# Minibinder replacements against ribonuclease VapC

The starting design is a 68-residue minibinder that rests its first helix and part of a β-sheet against its target, the bacterial ribonuclease VapC.

Target sequence: MPNSIVCVDASYVLRLLGSASPEAAPVQMWVESHEQGKIAVAPGLLYYEVVNALHRYVVKGQLTAAEARQLLELALDLEIELHSELDIHHQAFRMAEELALPAAYDAHYLALAKRLGAELWTADQRLARVASTVVDIVVVP

Starting binder sequence: MSIAFLRLLFDLLKAAKKGNKKFLLTFKVNGKWGKIKLPRGNKEVVEKYVKKFREVDSVEYVEAEEIN

In silico complex, binder last:
Amino acid sequence: MPNSIVCVDASYVLRLLGSASPEAAPVQMWVESHEQGKIAVAPGLLYYEVVNALHRYVVKGQLTAAEARQLLELALDLEIELHSELDIHHQAFRMAEELALPAAYDAHYLALAKRLGAELWTADQRLARVASTVVDIVVVP
Amino acid sequence: MSIAFLRLLFDLLKAAKKGNKKFLLTFKVNGKWGKIKLPRGNKEVVEKYVKKFREVDSVEYVEAEEIN
Repeated sequence: MPNSIVCVDASYVLRLLGSASPEAAPVQMWVESHEQGKIAVAPGLLYYEVVNALHRYVVKGQLTAAEARQLLELALDLEIELHSELDIHHQAFRMAEELALPAAYDAHYLALAKRLGAELWTADQRLARVASTVVDIVVVP
Repeated sequence: MSIAFLRLLFDLLKAAKKGNKKFLLTFKVNGKWGKIKLPRGNKEVVEKYVKKFREVDSVEYVEAEEIN
């Protein structure tokens, strides 16, 4: 009865939403997570980052406002469980210091993944190189 | 892939959780072939969504087959 949990960050979610084909790795990983009965989790900051990224695509003329609204609705419907417990911030600060991260945002994803024993799905290769000794990380192309 | 395609795919994943058969869906989307293994489903639900996928402009082909 494994209750598998996977942690996802904004870069993974944006790769999923921007995938060009059904064969894209983020799509295949998302489908396979349902086969395995996994629960996707993320820190409460996830949708702050997703909204910001979609808005910037609109500002740059890469999406219309209507397209960005539809993508946001799709992202919100992914049923990602958001975790916002205050004590995670202490762990994130400590991890950012230990890993010498240039900013602490990523450390929240790492802290949550570590707390839950979950692997982290990300598109950020640099994060994986720095943090793979502490958290199991899967990088999508 | 269009937003409509992804919405239908994610809806199918949610609707299929109650099935007991595995299906392989074969798609051609914007000229690119791809396969999606549906871990749970039943024939009625899968056929419903295959019809919906056919209405999406970017989907040039979709068929489903039961697999073991």

Along the binder's helix, Ile3, Leu6, Phe10 and Leu13 cover a largely nonpolar stretch of the target that includes Leu17, Trp30, Val31, Leu71 and Leu74. Binder Arg7 and Lys14 reach target Asp77, while binder Phe5, Phe27, Val29 and Ile36 gather around target Pro22.

All structures and binding outcomes here come from computation, not experiment. Each candidate is built on the current lead, initially the starting design, and compared with it. Replacements always refer to the binder.

## Arg7Tyr and Lys14Ser

Binder Arg7 forms a salt bridge with target Asp77, and Lys14 hydrogen-bonds to that residue's backbone while lying against target Glu79. With both replaced, the modelled interaction gets much weaker. No reliable pose emerges, so new contacts cannot be described. Removing two positive charges beside an acidic patch is a plausible cause.

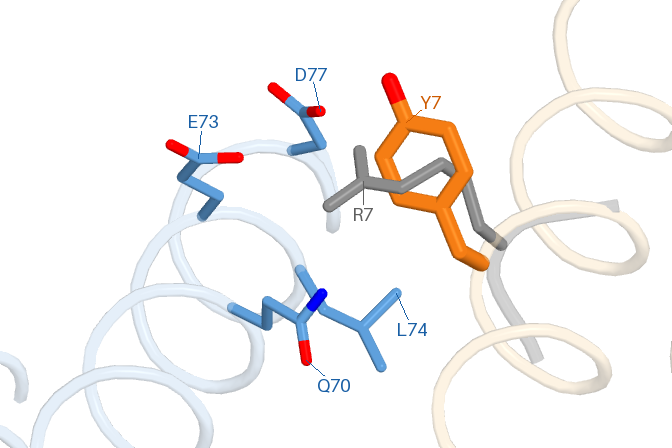
Arg7Tyr near target Leu74 and Asp77, with the old side chain in gray, the new one in orange and target residues in blue. The close-ups each come from a single predicted structure, whose polar contacts are dashed; the discussion ignores those that don't recur across predictions.

## Met1Pro and Ser2Asn

Binder Met1 lies along the target loop from Ser19 to Pro22, and Ser2 has no consistent partner. The modelled interaction gets stronger, making this the current lead. Pro1 rests on target Gly18 and Leu71, while Asn2 hydrogen-bonds to the backbones of target Ser19 and Ala20. Anchoring the binder's N-terminus this way may outweigh the accompanying loss of its Arg7 salt bridge.

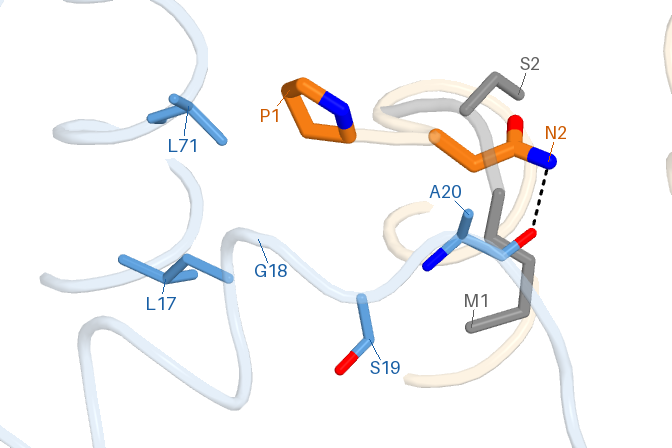
Met1Pro and Ser2Asn by target Gly18, Ser19, Ala20 and Leu71, with the old binder overlaid on the new pose.

## Leu13Ile, Phe27Asp and Pro39Phe

Binder Leu13 touches target Val31 and His34, Phe27 touches target Pro22, and Pro39 touches target Glu35. Together the replacements leave the modelled interaction much weaker. All three positions keep their partners, and Phe39 and Arg40 add backbone hydrogen bonds to target Glu35. Binder Lys17, however, loses a salt bridge to target Glu79, and a charged aspartate is probably a poor neighbour for the proline ring.

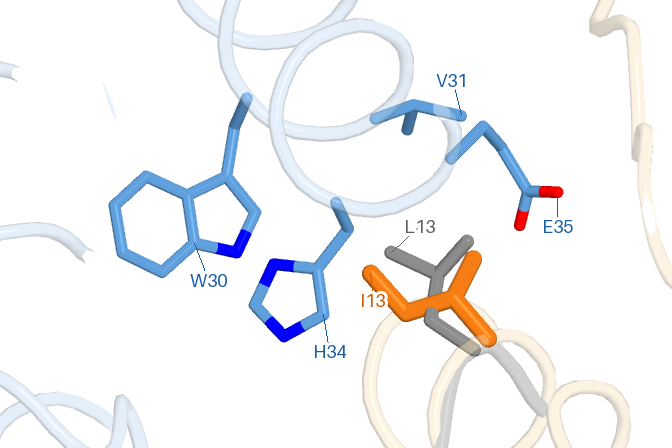
Leu13Ile beside target Val31 and His34.

## Pro1Met and Ile3Gln

Binder Pro1 sits on target Gly18 and Leu71, and Ile3 on target Glu67, Gln70 and Leu71. This candidate weakens the modelled interaction. Met1 finds no stable contact, Gln3 keeps only Leu71, and Asn2 loses its hydrogen bonds. The N-terminus appears to come loose, perhaps because polar glutamine fits this surface less well than isoleucine.

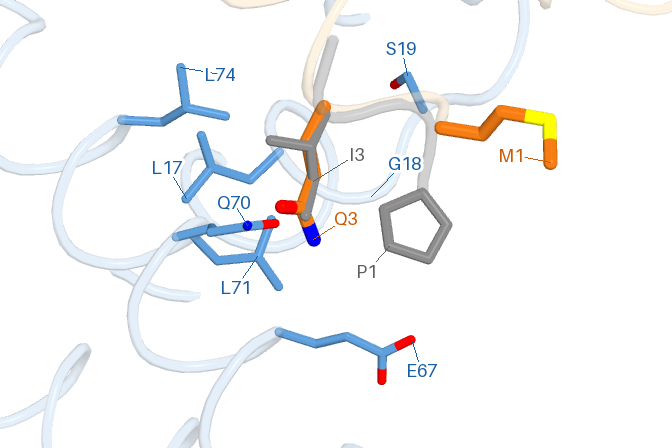
Ile3Gln and Pro1Met near target Gly18, Glu67, Gln70 and Leu71.

## Leu13Ile, Phe27Trp and Lys35Glu

In the current lead, Leu13 meets target Val31 and His34, Phe27 meets target Pro22, and the backbone of Lys35 hydrogen-bonds to target Gln28. The modelled interaction comes out weaker. Trp27 stays on Pro22, and binder Glu35 adds a backbone hydrogen bond to target Glu23, but Ile13 no longer reaches Val31. Isoleucine branches closer to the backbone than leucine and may fit less well here.

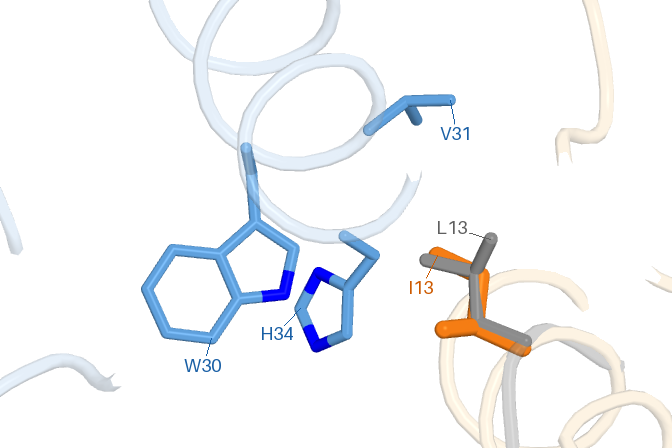
Leu13Ile alongside target Trp30, Val31 and His34.

## Lys14Arg and Gly34Val

Binder Lys14 contacts target Asp77 and Glu79, while Gly34 only grazes target Pro22 and Glu23. The pair makes the modelled interaction weaker. Arg14 keeps the lysine's contacts and Val34 settles against Pro22 and Glu23, but binder Phe27 leaves Pro22 and Lys35 loses its bond to target Gln28. A side chain at position 34 may push the sheet away.

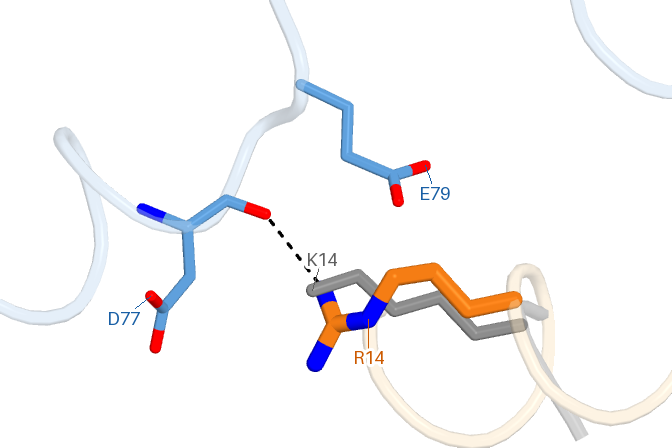
Lys14Arg next to target Asp77 and Glu79.

## Pro39Lys

Binder Pro39 lies in a loop against target Glu35. This single replacement strengthens the modelled interaction and becomes the current lead. The backbones of Lys39 and Arg40 both hydrogen-bond to target Glu35, while binder Lys17 shifts from target Glu79 to His34. Unlike proline, lysine has a backbone NH to donate, which probably helps. The same bonds appeared with Phe39, so they evidently cannot offset every accompanying change.

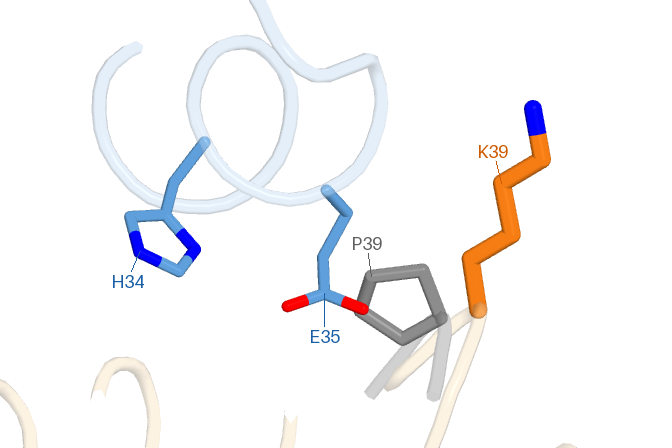
Pro39Lys by target His34 and Glu35.

## Trp33Glu

Binder Trp33, on the second strand, makes only glancing contact with target Glu23. The modelled interaction is essentially unchanged, and the replacement is not kept. Glu33 is just as peripheral, though binder Lys32 now touches target Ser21. This position probably contributes little to the interface.

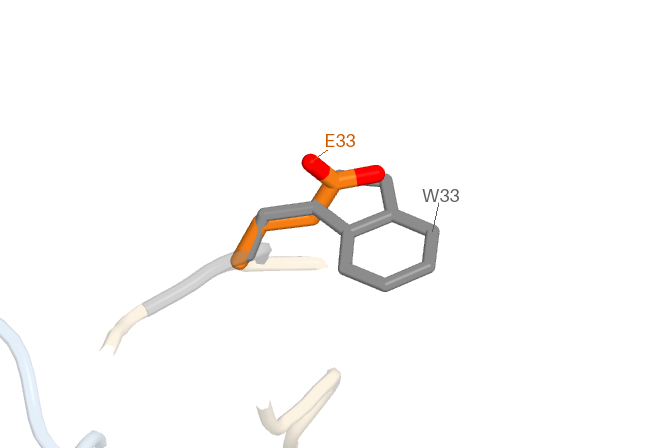
Trp33Glu, with no target residue near enough to be drawn.

## Lys17Arg, Lys35Glu and Leu38Met

Binder Lys17 leans on target His34, the Lys35 backbone bonds to target Gln28, and Leu38 skims target Glu35. A stronger modelled interaction makes this the current lead. Arg17 forms a salt bridge with target Glu79, binder Glu35 bonds through its backbone to target Glu23 and Gln28, and Met38 remains marginal. Binder Leu6 and Phe10 also pick up target Leu74. Arginine's reach toward the acidic patch may help, but no replacement is tested alone, and Lys35Glu also appeared in a weaker candidate.

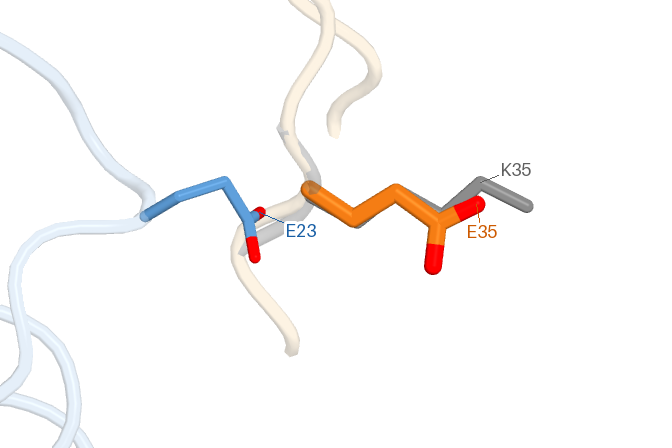
Lys35Glu near target Glu23.

## Leu13Gln and Gly34Lys

Binder Leu13 covers target Val31 and His34, and Gly34 sits at the edge of target Pro22 and Glu23. Here the modelled interaction becomes far weaker. Gln13 loses Val31. Lys34 touches Pro22 and hydrogen-bonds to target Gln28, but binder Glu35 loses both backbone bonds and Ile36 leaves Pro22. As with valine, filling position 34 seems to displace the strand.

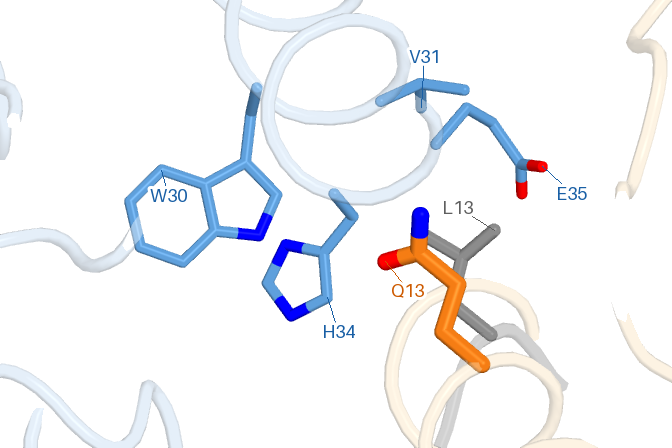
Leu13Gln facing target Val31 and His34.

## Pro1Phe and Phe5Tyr

Binder Pro1 now nestles against target Gly18, Leu63 and Leu71, and Phe5 against target Pro22. The result is a weaker modelled interaction. Tyr5 keeps Pro22 and adds a hydrogen bond to the backbone of target Ser21, but Phe1 has no lasting contact and Asn2 loses its bond to target Ser19. The bulky ring may not fit where proline did.

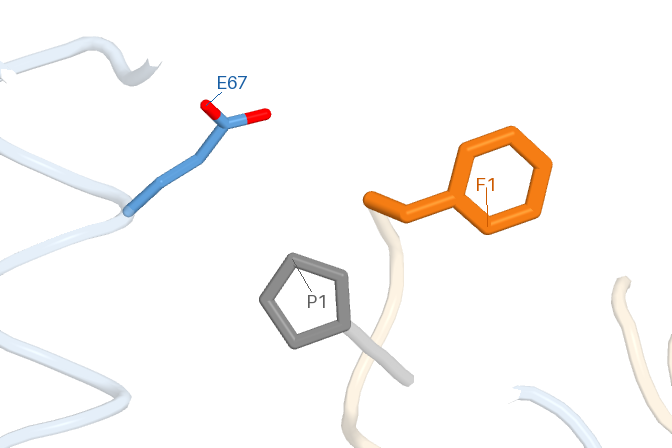
Pro1Phe near target Glu67, with the old binder overlaid on the new pose.

## Arg7Tyr and Phe27Tyr

Binder Arg7 lies across target Leu74 and pairs with Asp77, while Phe27 rests on target Pro22. The modelled interaction weakens sharply. Both tyrosines keep the nonpolar contacts, and they hydrogen-bond to target Asp77 and Glu23 respectively. Yet the salt bridge is gone, binder Leu6 leaves target Leu17, and Ile36 leaves Pro22. Both Arg7Tyr candidates fare badly, suggesting that tyrosine is a poor substitute for a positive charge here.

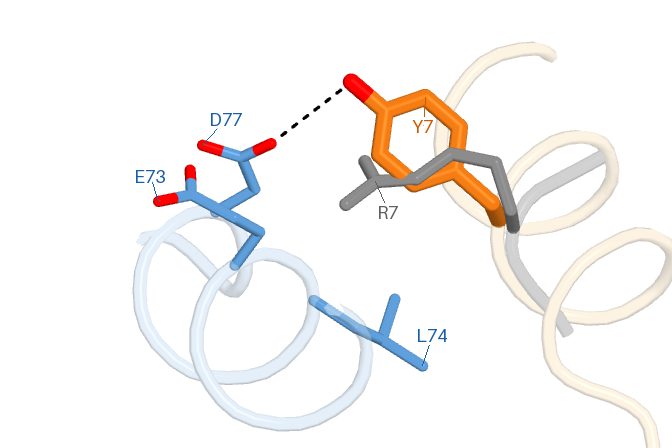
Arg7Tyr beside target Leu74 and Asp77.

## Leu13His and Lys39Tyr

Binder Leu13 contacts target Val31 and His34, and Lys39 holds target Glu35 through packing and a backbone bond. These replacements give a much weaker modelled interaction. Tyr39 preserves those contacts, while His13 trades His34 for a hydrogen bond to target Glu35, and binder Leu6 loses target Leu74. A polar ring at position 13 may unsettle the helix's fit.

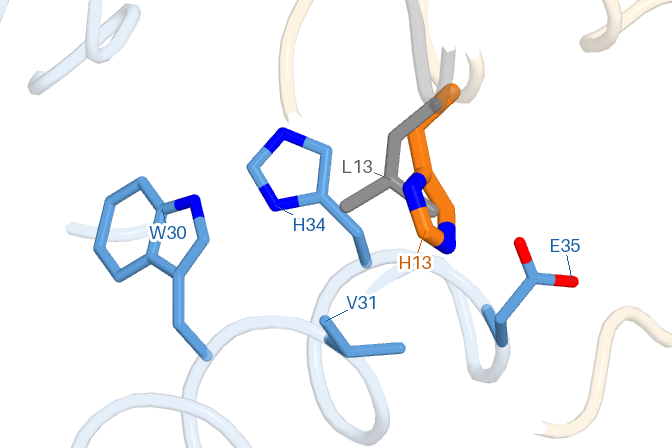
Leu13His among target Val31, His34 and Glu35.

## Asn2Ser and Lys14Asn

Binder Asn2 bonds to the backbones of target Ser19 and Ala20, and Lys14 to that of target Asp77. The modelled interaction gets weaker. Ser2 only brushes the loop, binder Pro1 loses target Leu71, and Asn14 bonds to target His34 instead of reaching Asp77 and Glu79. Both new side chains may be too short to hold the former partners.

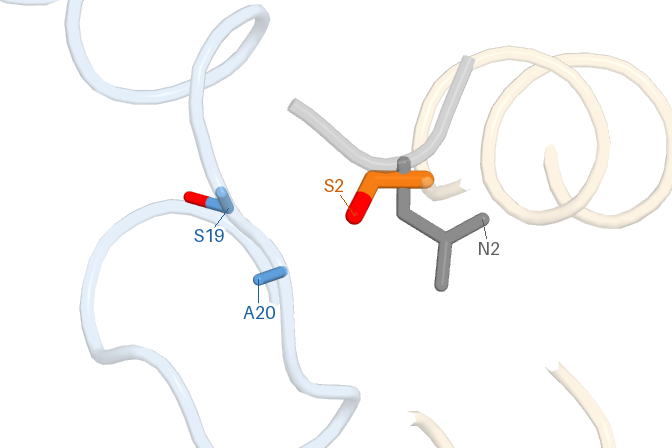
Asn2Ser by target Ser19 and Ala20.

## Pro1Met and Lys39Leu

Binder Pro1 touches target Gly18, Leu63 and Leu71, and Lys39 sits against target Glu35. The modelled interaction grows stronger, and this candidate becomes the current lead. Met1 forms a backbone hydrogen bond with Gly18 and lies against target Leu63, Glu67 and Leu71. Leu39 keeps the lysine's contacts, so a charge seems unnecessary there, and binder Arg17 adds target His34. Met1 found no hold alongside Gln3, suggesting that it depends on its neighbours.

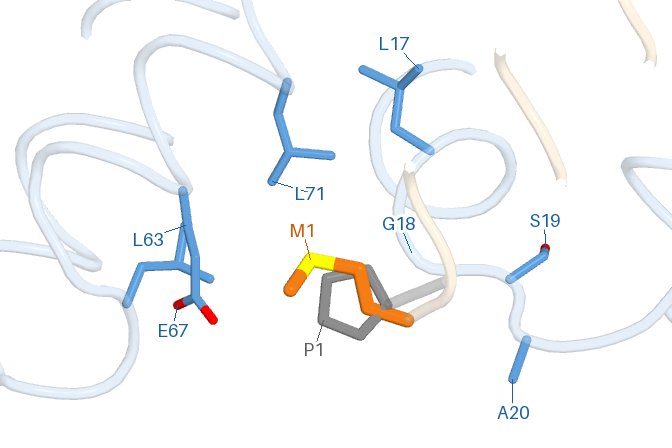
Pro1Met near target Gly18, Leu63, Glu67 and Leu71.

## Leu13Lys, Lys14Gln and Gly34Thr

Binder Leu13 touches target Val31, His34 and Glu35, Lys14 meets target Asp77 and Glu79, and Gly34 just reaches target Pro22 and Glu23. The modelled interaction is far weaker, with no dependable pose to inspect. Placing a charge against Val31, removing one beside the acidic patch and crowding the strand could each contribute.

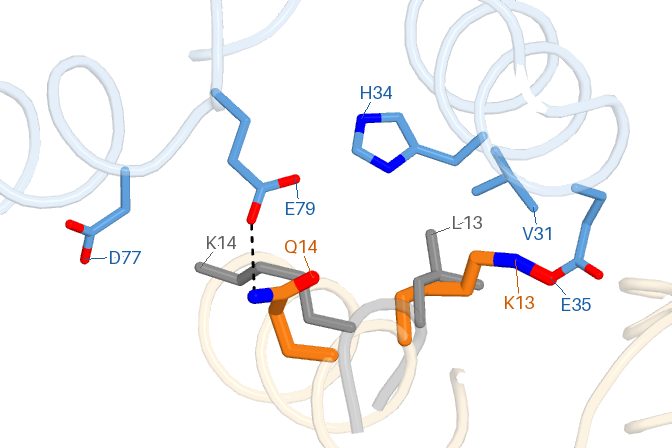
Leu13Lys and Lys14Gln near target Val31, His34, Asp77 and Glu79.

## Met38Lys and Arg40Tyr

Binder Met38 has little contact with target Glu35, whereas Arg40 hydrogen-bonds to both that residue and the backbone of target His34. This pair weakens the modelled interaction considerably. Lys38 stays marginal, Tyr40 makes neither bond, and binder Leu39 loses its packing on target Glu35. Arginine probably helps fasten this loop to the end of the target helix.

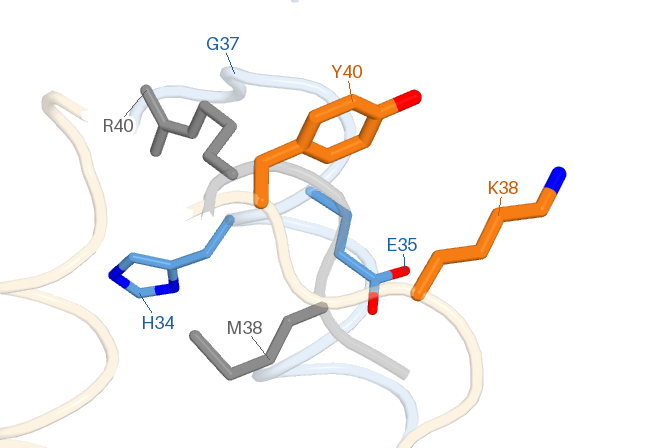
Arg40Tyr and Met38Lys near target His34, Glu35 and Gly37.

## The best design and what VapC wants

The best design comes from the Pro1Met and Lys39Leu candidate. It differs from the start by Ser2Asn, Lys17Arg, Lys35Glu, Leu38Met and Pro39Leu. Its modelled interaction is much stronger, and its interface is predicted with confidence.

Final binder sequence: MNIAFLRLLFDLLKAARKGNKKFLLTFKVNGKWGEIKMLRGNKEVVEKYVKKFREVDSVEYVEAEEIN

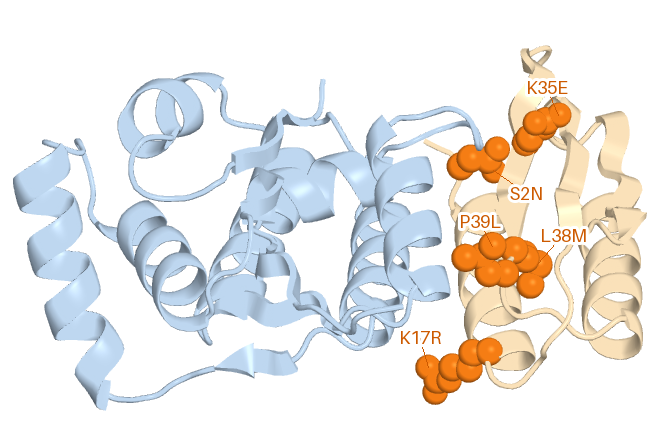
The final complex, with the target in pale blue, the binder in pale orange and side chains that differ from the start as orange spheres.

The predictions favor a nonpolar helix face made of binder Ile3, Leu6, Phe10 and Leu13, with Phe5, Phe27, Val29 and Ile36 enclosing target Pro22. Beside that face, they favor long, positive side chains at binder positions 7, 14 and 17, facing target Asp77 and Glu79.

Backbone hydrogen bonds secure the edges. Binder Met1 and Asn2 hold the target loop from Gly18 to Ala20, and binder position 35 holds target Glu23 and Gln28. A non-proline residue at 39, here leucine, joins Arg40 in holding target Glu35.

The predictions argue against replacing binder Leu13, adding a side chain at Gly34, or putting tyrosine at 7 or 40, although each was tried only alongside other changes. A new hydrogen bond is a poor guide by itself, since several candidates gain one, lose contacts elsewhere and give a weaker modelled interaction.